# Nanobody substitutions against a DUF1857 family protein

A tryptophan marks the site, lying on a strand among greasy side chains, arginines and an acidic helical stretch. The target is a DUF1857 family protein from Streptomycetaceae, possibly one domain of it, and the binder is a 121-residue nanobody. All structures and changes in binding here are computed by a model, and none is measured.

Target: MQINVTEPVNDPSRPGQYVVTRAELWAGLLSKAEYAVPFVAGMTDCTVLERRPDGLVREVVVRGERIREDVVFQEGRRVSFHRQDARATWVIHNEIGEDEAGGLTLTFASEVEFHGPAADAGHDDEAVARMRAGTRQVVRNTLDVIRERVAARIAESEPEPVR

Starting nanobody: QVQLVESGGGLVQAGGSLRLSCAASGFTFSTYNSAWYRQAPGKEREWVAAISPSRGTPRYADSVKGRFTISRDNAKNTVYLQMNSLKPEDTAVYYCNVFELDPLGYLFAYWGQGTQVTVSA

Predicted complex (target, then binder):
Amino acid sequence: MQINVTEPVNDPSRPGQYVVTRAELWAGLLSKAEYAVPFVAGMTDCTVLERRPDGLVREVVVRGERIREDVVFQEGRRVSFHRQDARATWVIHNEIGEDEAGGLTLTFASEVEFHGPAADAGHDDEAVARMRAGTRQVVRNTLDVIRERVAARIAESEPEPVR
Amino acid sequence: QVQLVESGGGLVQAGGSLRLSCAASGFTFSTYNSAWYRQAPGKEREWVAAISPSRGTPRYADSVKGRFTISRDNAKNTVYLQMNSLKPEDTAVYYCNVFELDPLGYLFAYWGQGTQVTVSA
């Protein structure tokens, strides 16, 4: 099963909107990889267990379940989340891109290979549609958190020269 | 609140049959995958059978193929396990399970409390 959802990062038609830079978007994705609780409804814990030059291993608690993830970075471009259990193998990418006009985009691309008890789960068109719609909402929530942080940082800089 | 309640376990002689039921409530059962697992004393819990919500082919562990049949009735929010040609090795607590894939790709499962099946020689 493959899900791919792309959203624009900035809206050039909105005057007064703070522009999110590629560096700020990347910092936001790294922040989510290290501590995802502000980004994910239902997540109550996110703990880095190991660090590597190109990634980390973390354990999250989501809807009461403890889940281990192996996270891989491609600097400035992509954060990838790997999970595996008896039911499926997952790879989820959070990827920075550009549209044809050079505008920044954020893509969440998921590949799920179902096996064992779950082997037919990816052939349910209604389940695929639900996951696509939910993935779009998660991309939008991620961007909302990043936009809010950028706006707050700029507001703090204007009244006081403090970071 | 999600609830799964198994029934139909008991004591049966080798070669006999039992039918397990799992009644579901508190969620949209028709959209969930359903499975049966079992755990014998001193062993790890193992998958037995699974069935997809709408178009899925039933799937079985090798140890039960040809003897067990999983089915579902979405109108009754119920999944069944028909167990035929039972062997003493089938003695275990049998657990009902449903699972979903959420938008972040996490896979969540709900479990019943289990029902005992004992197969005597």

Numbering runs sequentially along each chain, without an antibody scheme. Substituted residues belong to the binder, and the partners they touch belong to the target. Each variant builds on the best design so far and replaces it only if predicted to improve on it.

## E100G and F108I

In CDR3, E100 forms a salt bridge with the target's R63, while F108 rests against V62, R63 and E65. What happens with glycine and isoleucine there?

Result: The pair is predicted to destabilize the complex. No reliable binding arrangement emerges, so contacts cannot explain the loss. Glycine may loosen the loop, but either substitution could contribute.

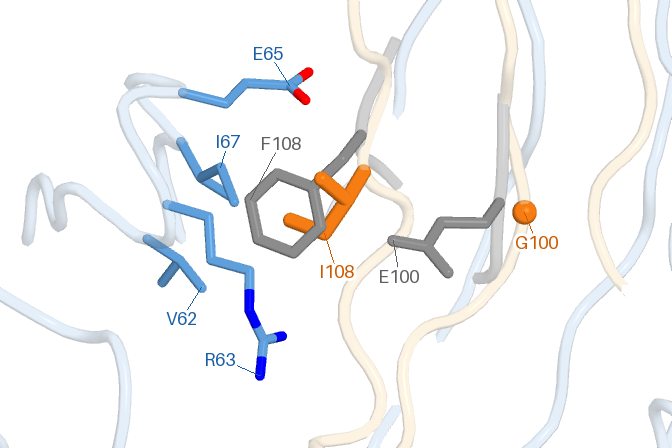
E100G and F108I near target V62, R63, E65 and I67, with old side chains gray, new ones orange and target residues blue. Throughout, dashed lines are the polar contacts of just the one model drawn; only those that persist from model to model count as bonds in the text.

## R55G and E100Q

R55 in CDR2 has no lasting target contact, and E100 pairs with R63. What does removing both charges do?

Result: The change is predicted to be neutral. G55 has no steady partner either, and Q100 only grazes R63, suggesting that this salt bridge is dispensable.

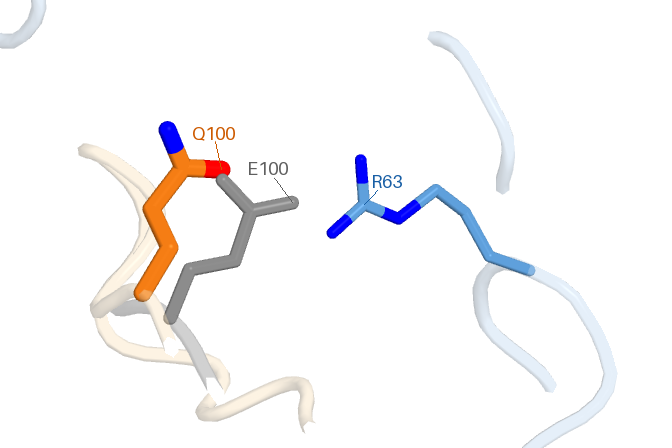
E100Q beside target R63.

## S52R and L104V

S52 in CDR2 brushes the target's D120. L104 in CDR3 touches V40 and V138, and its backbone hydrogen-bonds to R83. How do arginine and valine fare?

Result: Together they are predicted to be deleterious, and the model cannot place the binder with confidence. Arginine might crowd CDR2, or branched valine might strain CDR3.

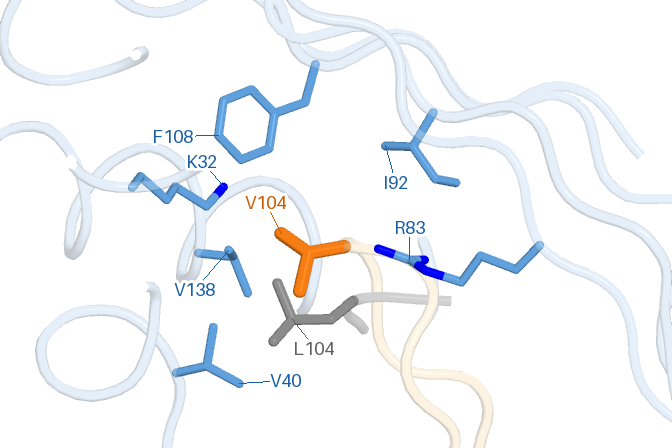
L104V among target residues including V40, R83 and V138.

## G56K and R59E

In CDR2, G56 lightly touches the target's D120, while R59 hydrogen-bonds to the G116 backbone and lies against A119. What follows from adding one charge and reversing another?

Result: Destabilization is predicted, with no dependable pose. Glutamate near the acidic D120 is a plausible cause, though losing the flexible glycine may also matter.

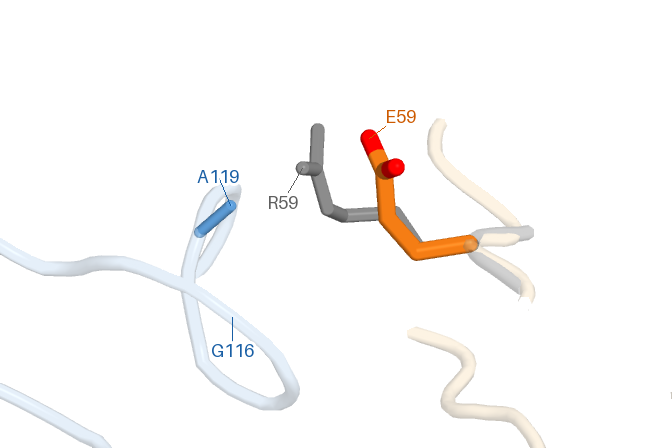
R59E near target G116 and A119, with the variant laid onto the earlier design's pose.

## F108I and A109E

F108 contacts the target's V62, R63 and E65, and the backbone of A109 hydrogen-bonds to E65. What do isoleucine and glutamate bring?

Result: This variant is predicted to stabilize the complex and becomes the best design so far. I108 keeps contact with R63, and E109 forms a salt bridge with R87. The binder's D102 takes over from E100 as the partner of R63, and its S54 reaches D124 and E126. Better charge pairing probably helps, although neither substitution is tested alone.

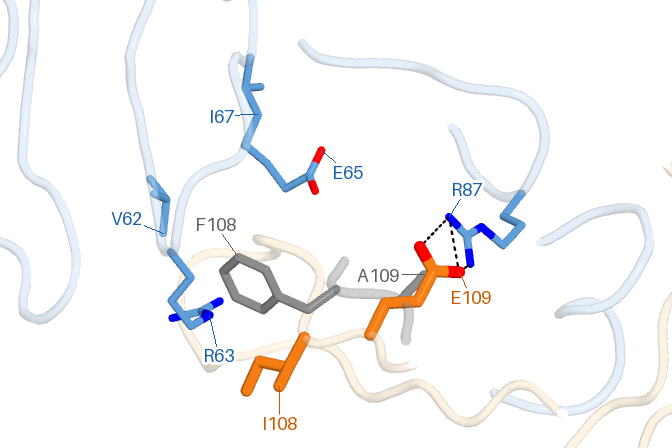
F108I and A109E with target V62, R63, E65, I67 and R87.

## S54D and G105N

S54 hydrogen-bonds to the target's D124 and sits against E126, while the backbone of G105 bonds to R83. How are aspartate and asparagine received?

Result: The prediction is deleterious, and the binder shifts. N105 reaches I92 and hydrogen-bonds to S110. D54 gains a salt bridge with R130 but gives up its bonds to D124 and lies near the like-charged E126, which may outweigh the gains.

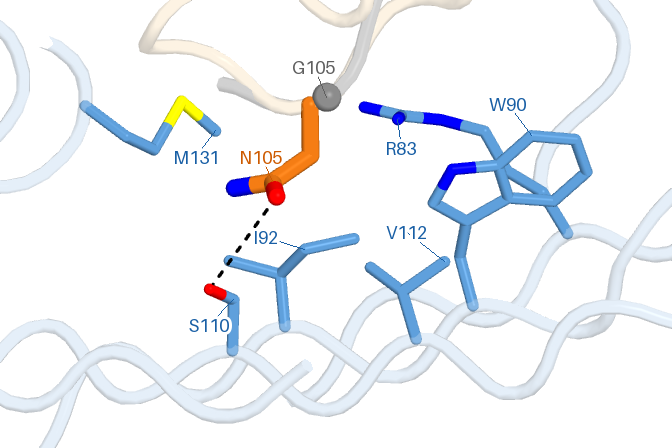
G105N with target R83, W90, I92, S110, V112 and M131.

## D102N and P103D

D102 pairs with the target's R63, and P103 lies along a helix at G134, T135 and V138. What if the negative charge moves one position along?

Result: The move is predicted to destabilize the complex severely. D103 turns from the helix to pair with R63, which N102 scarcely reaches. The binder's L104 and Y106 also lose hydrophobic contacts, suggesting that proline holds the loop tip in shape.

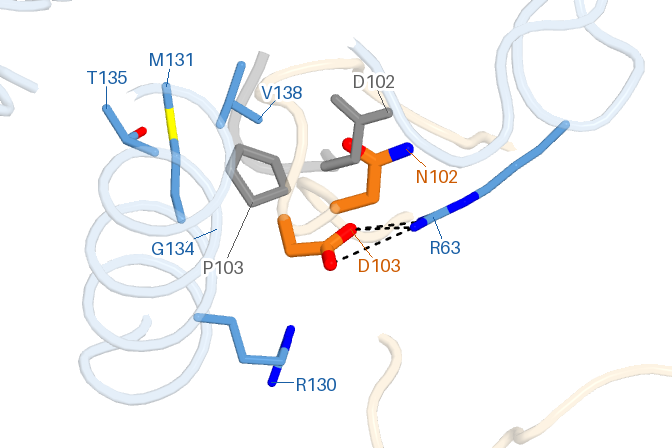
D102N and P103D near target R63, M131, G134, T135 and V138.

## P103T and Y106I

P103 rests on the target helix. Y106 lies among M43, V60, V62 and I67, hydrogen-bonding to E69 and R83 and, through its backbone, to R63. What do two branched side chains do here?

Result: They are predicted to be strongly deleterious, leaving no trustworthy pose. Threonine lacks proline's rigidity, and isoleucine lacks tyrosine's reach and hydroxyl, so both may contribute.

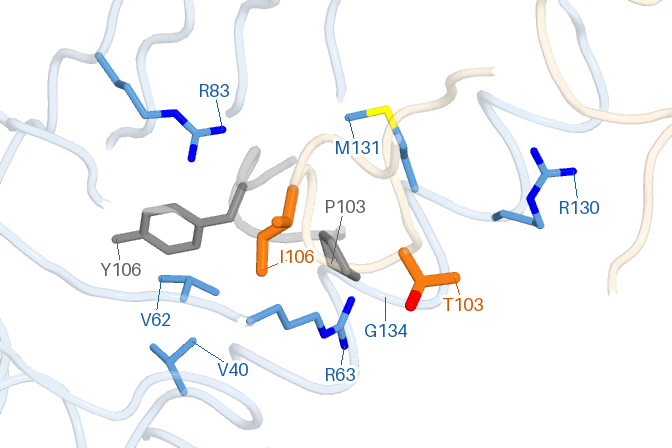
P103T and Y106I near target residues including V62, R83 and G134.

## S52F and L101K

S52 hydrogen-bonds to the target's D120, and L101 nestles against W90, V112 and F114. How does the interface respond to phenylalanine and lysine?

Result: The predicted effect is neutral. F52 lies against A118, D120 and A121. K101 stays on W90 and forms a salt bridge with D85, perhaps offsetting its lost hydrophobic contacts.

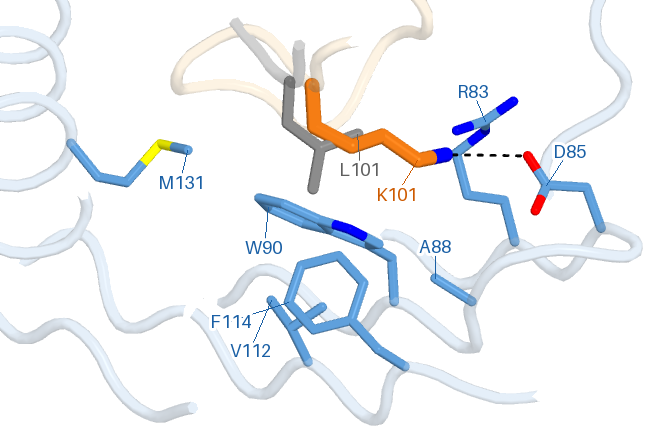
L101K near target residues including D85, W90, V112 and F114.

## D102T and L104Y

D102 pairs with the target's R63, while L104 touches V40 and V138 and bonds to R83 through its backbone. What comes of threonine and tyrosine?

Result: Predicted stability is essentially unchanged. Y104 keeps V40 and V138 and adds A41. T102 loses the salt bridge, but the binder's Y32 hydrogen-bonds to R63 and its R59 pairs with D120, possibly compensating.

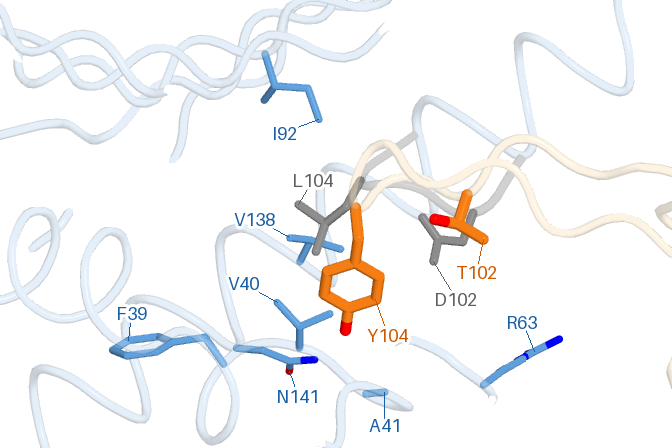
D102T and L104Y near target residues including V40, A41, R63 and V138.

## Y106K and L107F

Y106 spans the target's hydrophobic patch around V60 and bonds to E69 and R83, while the backbone of L107 bonds to R63. What is the effect of lysine and phenylalanine?

Result: The variant is predicted to destabilize the complex. F107 finds R87, A88, F114 and A118. K106 pairs with E65 and retains V62 and I67, but loses M43, V60, E69 and R83. A new salt bridge seems a poor trade for the ring's fit.

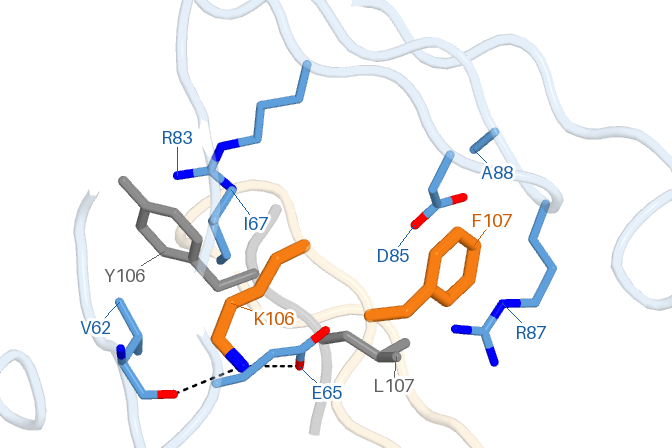
Y106K and L107F near target residues including V62, E65, I67 and R87.

## R59I and P103N

R59 lies against the target's A119 and D120, and P103 against G134, T135 and V138. Where do isoleucine and asparagine lead?

Result: A large destabilization is predicted. I59 touches P117 instead, and N103 retains only G134. Every variant replacing this proline fares badly, which points to its shape, although each carries another substitution.

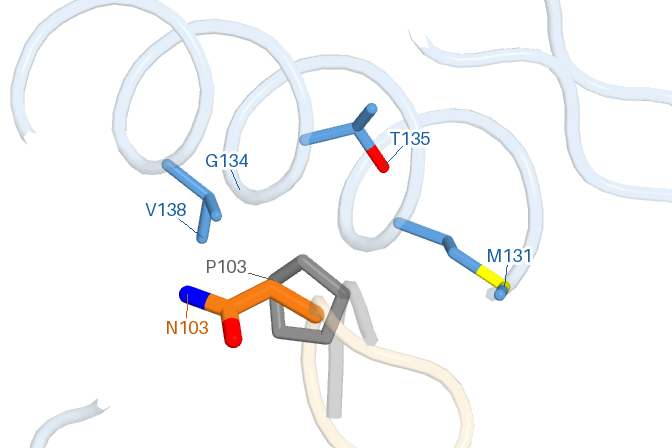
P103N beside target M131, G134, T135 and V138.

## F99W and L104N

F99 touches the target's A118. L104 contacts V40 and V138, with a backbone bond to R83. What do a larger ring and a small amide offer?

Result: The pair is predicted to be beneficial and is carried forward. W99 spreads across R87, F114, A118 and A121, while N104 preserves leucine's contacts. The broader tryptophan surface is the likelier source of the gain, though it is not isolated.

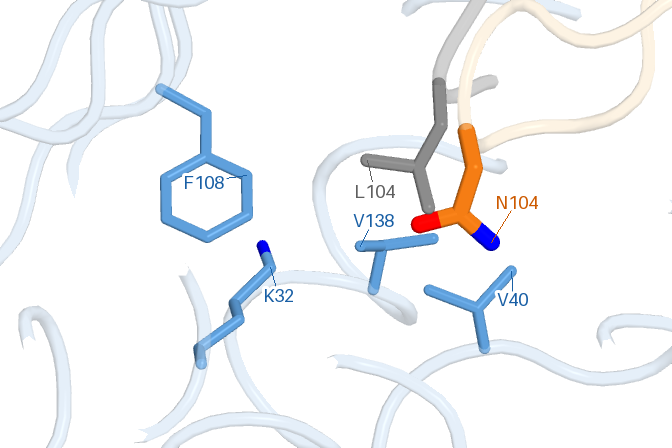
L104N near target residues including V40 and V138.

## S52T and G105L

S52 now just brushes the target's D124, and the backbone of G105 hydrogen-bonds to R83 and W90. What does added bulk do at these positions?

Result: It is predicted to stabilize the complex, giving a new best design so far. L105 keeps the backbone bonds and fits against W90, I92 and M131, plausibly filling hydrophobic space that glycine leaves empty. T52 touches D120 and hydrogen-bonds to D124, and the binder's R55 pairs with D125, so both loops may contribute.

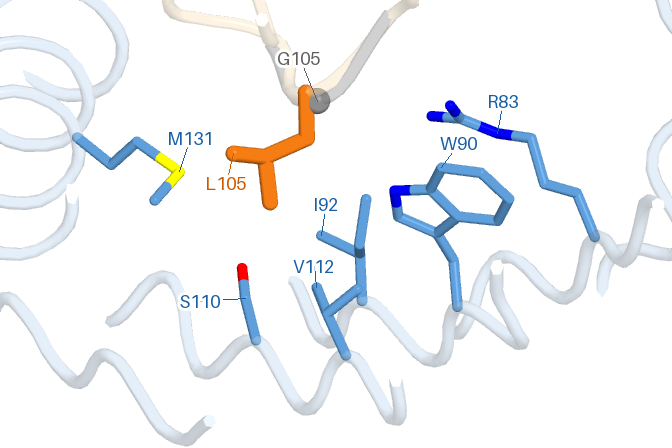
G105L with target R83, W90, I92, S110, V112 and M131.

## S54G and Y106H

S54 hydrogen-bonds to the target's D124 and E126. Y106 contacts V40, M43, V60, V62, I67 and R83, and bonds to E69. How do smaller residues compare?

Result: They are predicted to be highly deleterious, and the binder changes position. G54 has no stable partner, and H106 keeps only V62 and I67. The grip of both loops probably suffers.

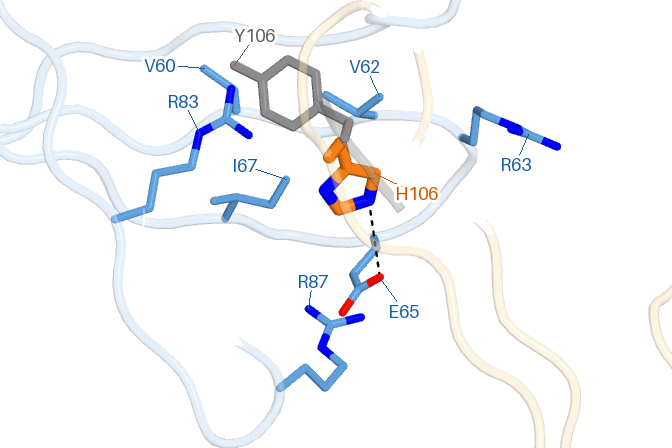
Y106H near target residues including V60, V62, I67 and R83.

## T52R and Y106R

T52 sits against the target's D120 and bonds to D124, while Y106 occupies the hydrophobic patch and bonds to E69. With acids near both, what do arginines do?

Result: The model predicts sharp destabilization and finds no convincing pose. Both positions have already fared poorly with long, positive side chains, suggesting that fit matters more than a nearby opposite charge.

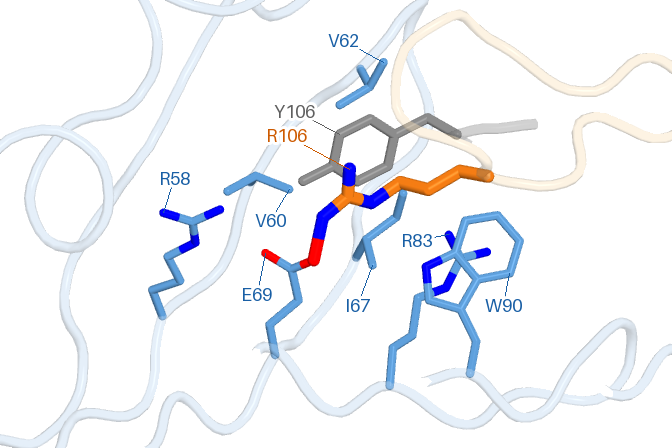
Y106R near target residues including R58, V60, E69 and R83.

## What this target wants

The best design overall carries S52T, F99W, L104N, G105L, F108I and A109E. It has a confidently modelled interface and is predicted to bind far better than the start.

Final nanobody: QVQLVESGGGLVQAGGSLRLSCAASGFTFSTYNSAWYRQAPGKEREWVAAITPSRGTPRYADSVKGRFTISRDNAKNTVYLQMNSLKPEDTAVYYCNVWELDPNLYLIEYWGQGTQVTVSA

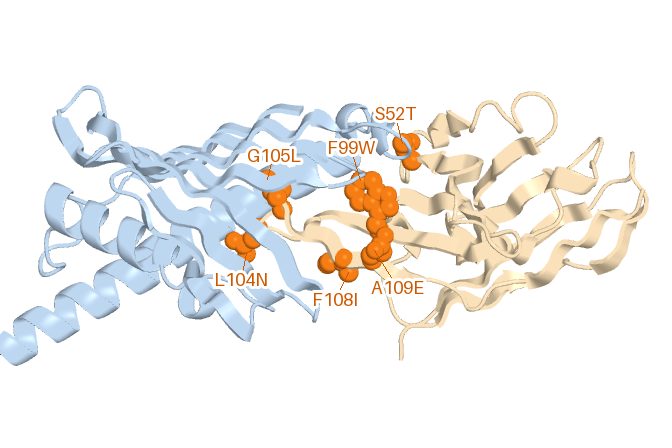
The whole final complex, with the target pale blue, the binder pale orange and side chains that differ from the start as orange spheres.

The predictions favor an interface carried by CDR3, though paired substitutions make each assignment an inference. Binder position 106 suits tyrosine, whose ring covers the target's V60, V62 and I67 while its hydroxyl can reach E69. Position 103 suits proline against the helix at G134. Leucine at 105 fits the target's W90, I92 and M131, tryptophan at 99 covers F114 and A118, and glutamate at 109 complements R87. Positions 101, 102 and 104 appear more forgiving.

In CDR2, the predictions favor small hydroxyl side chains at 52 and 54, facing the target's D124 and E126, with arginine at 59 near D120. They disfavor acids at binder positions 54 and 59, arginine at 52, and every tested replacement of P103 or Y106, even when it brings a new salt bridge.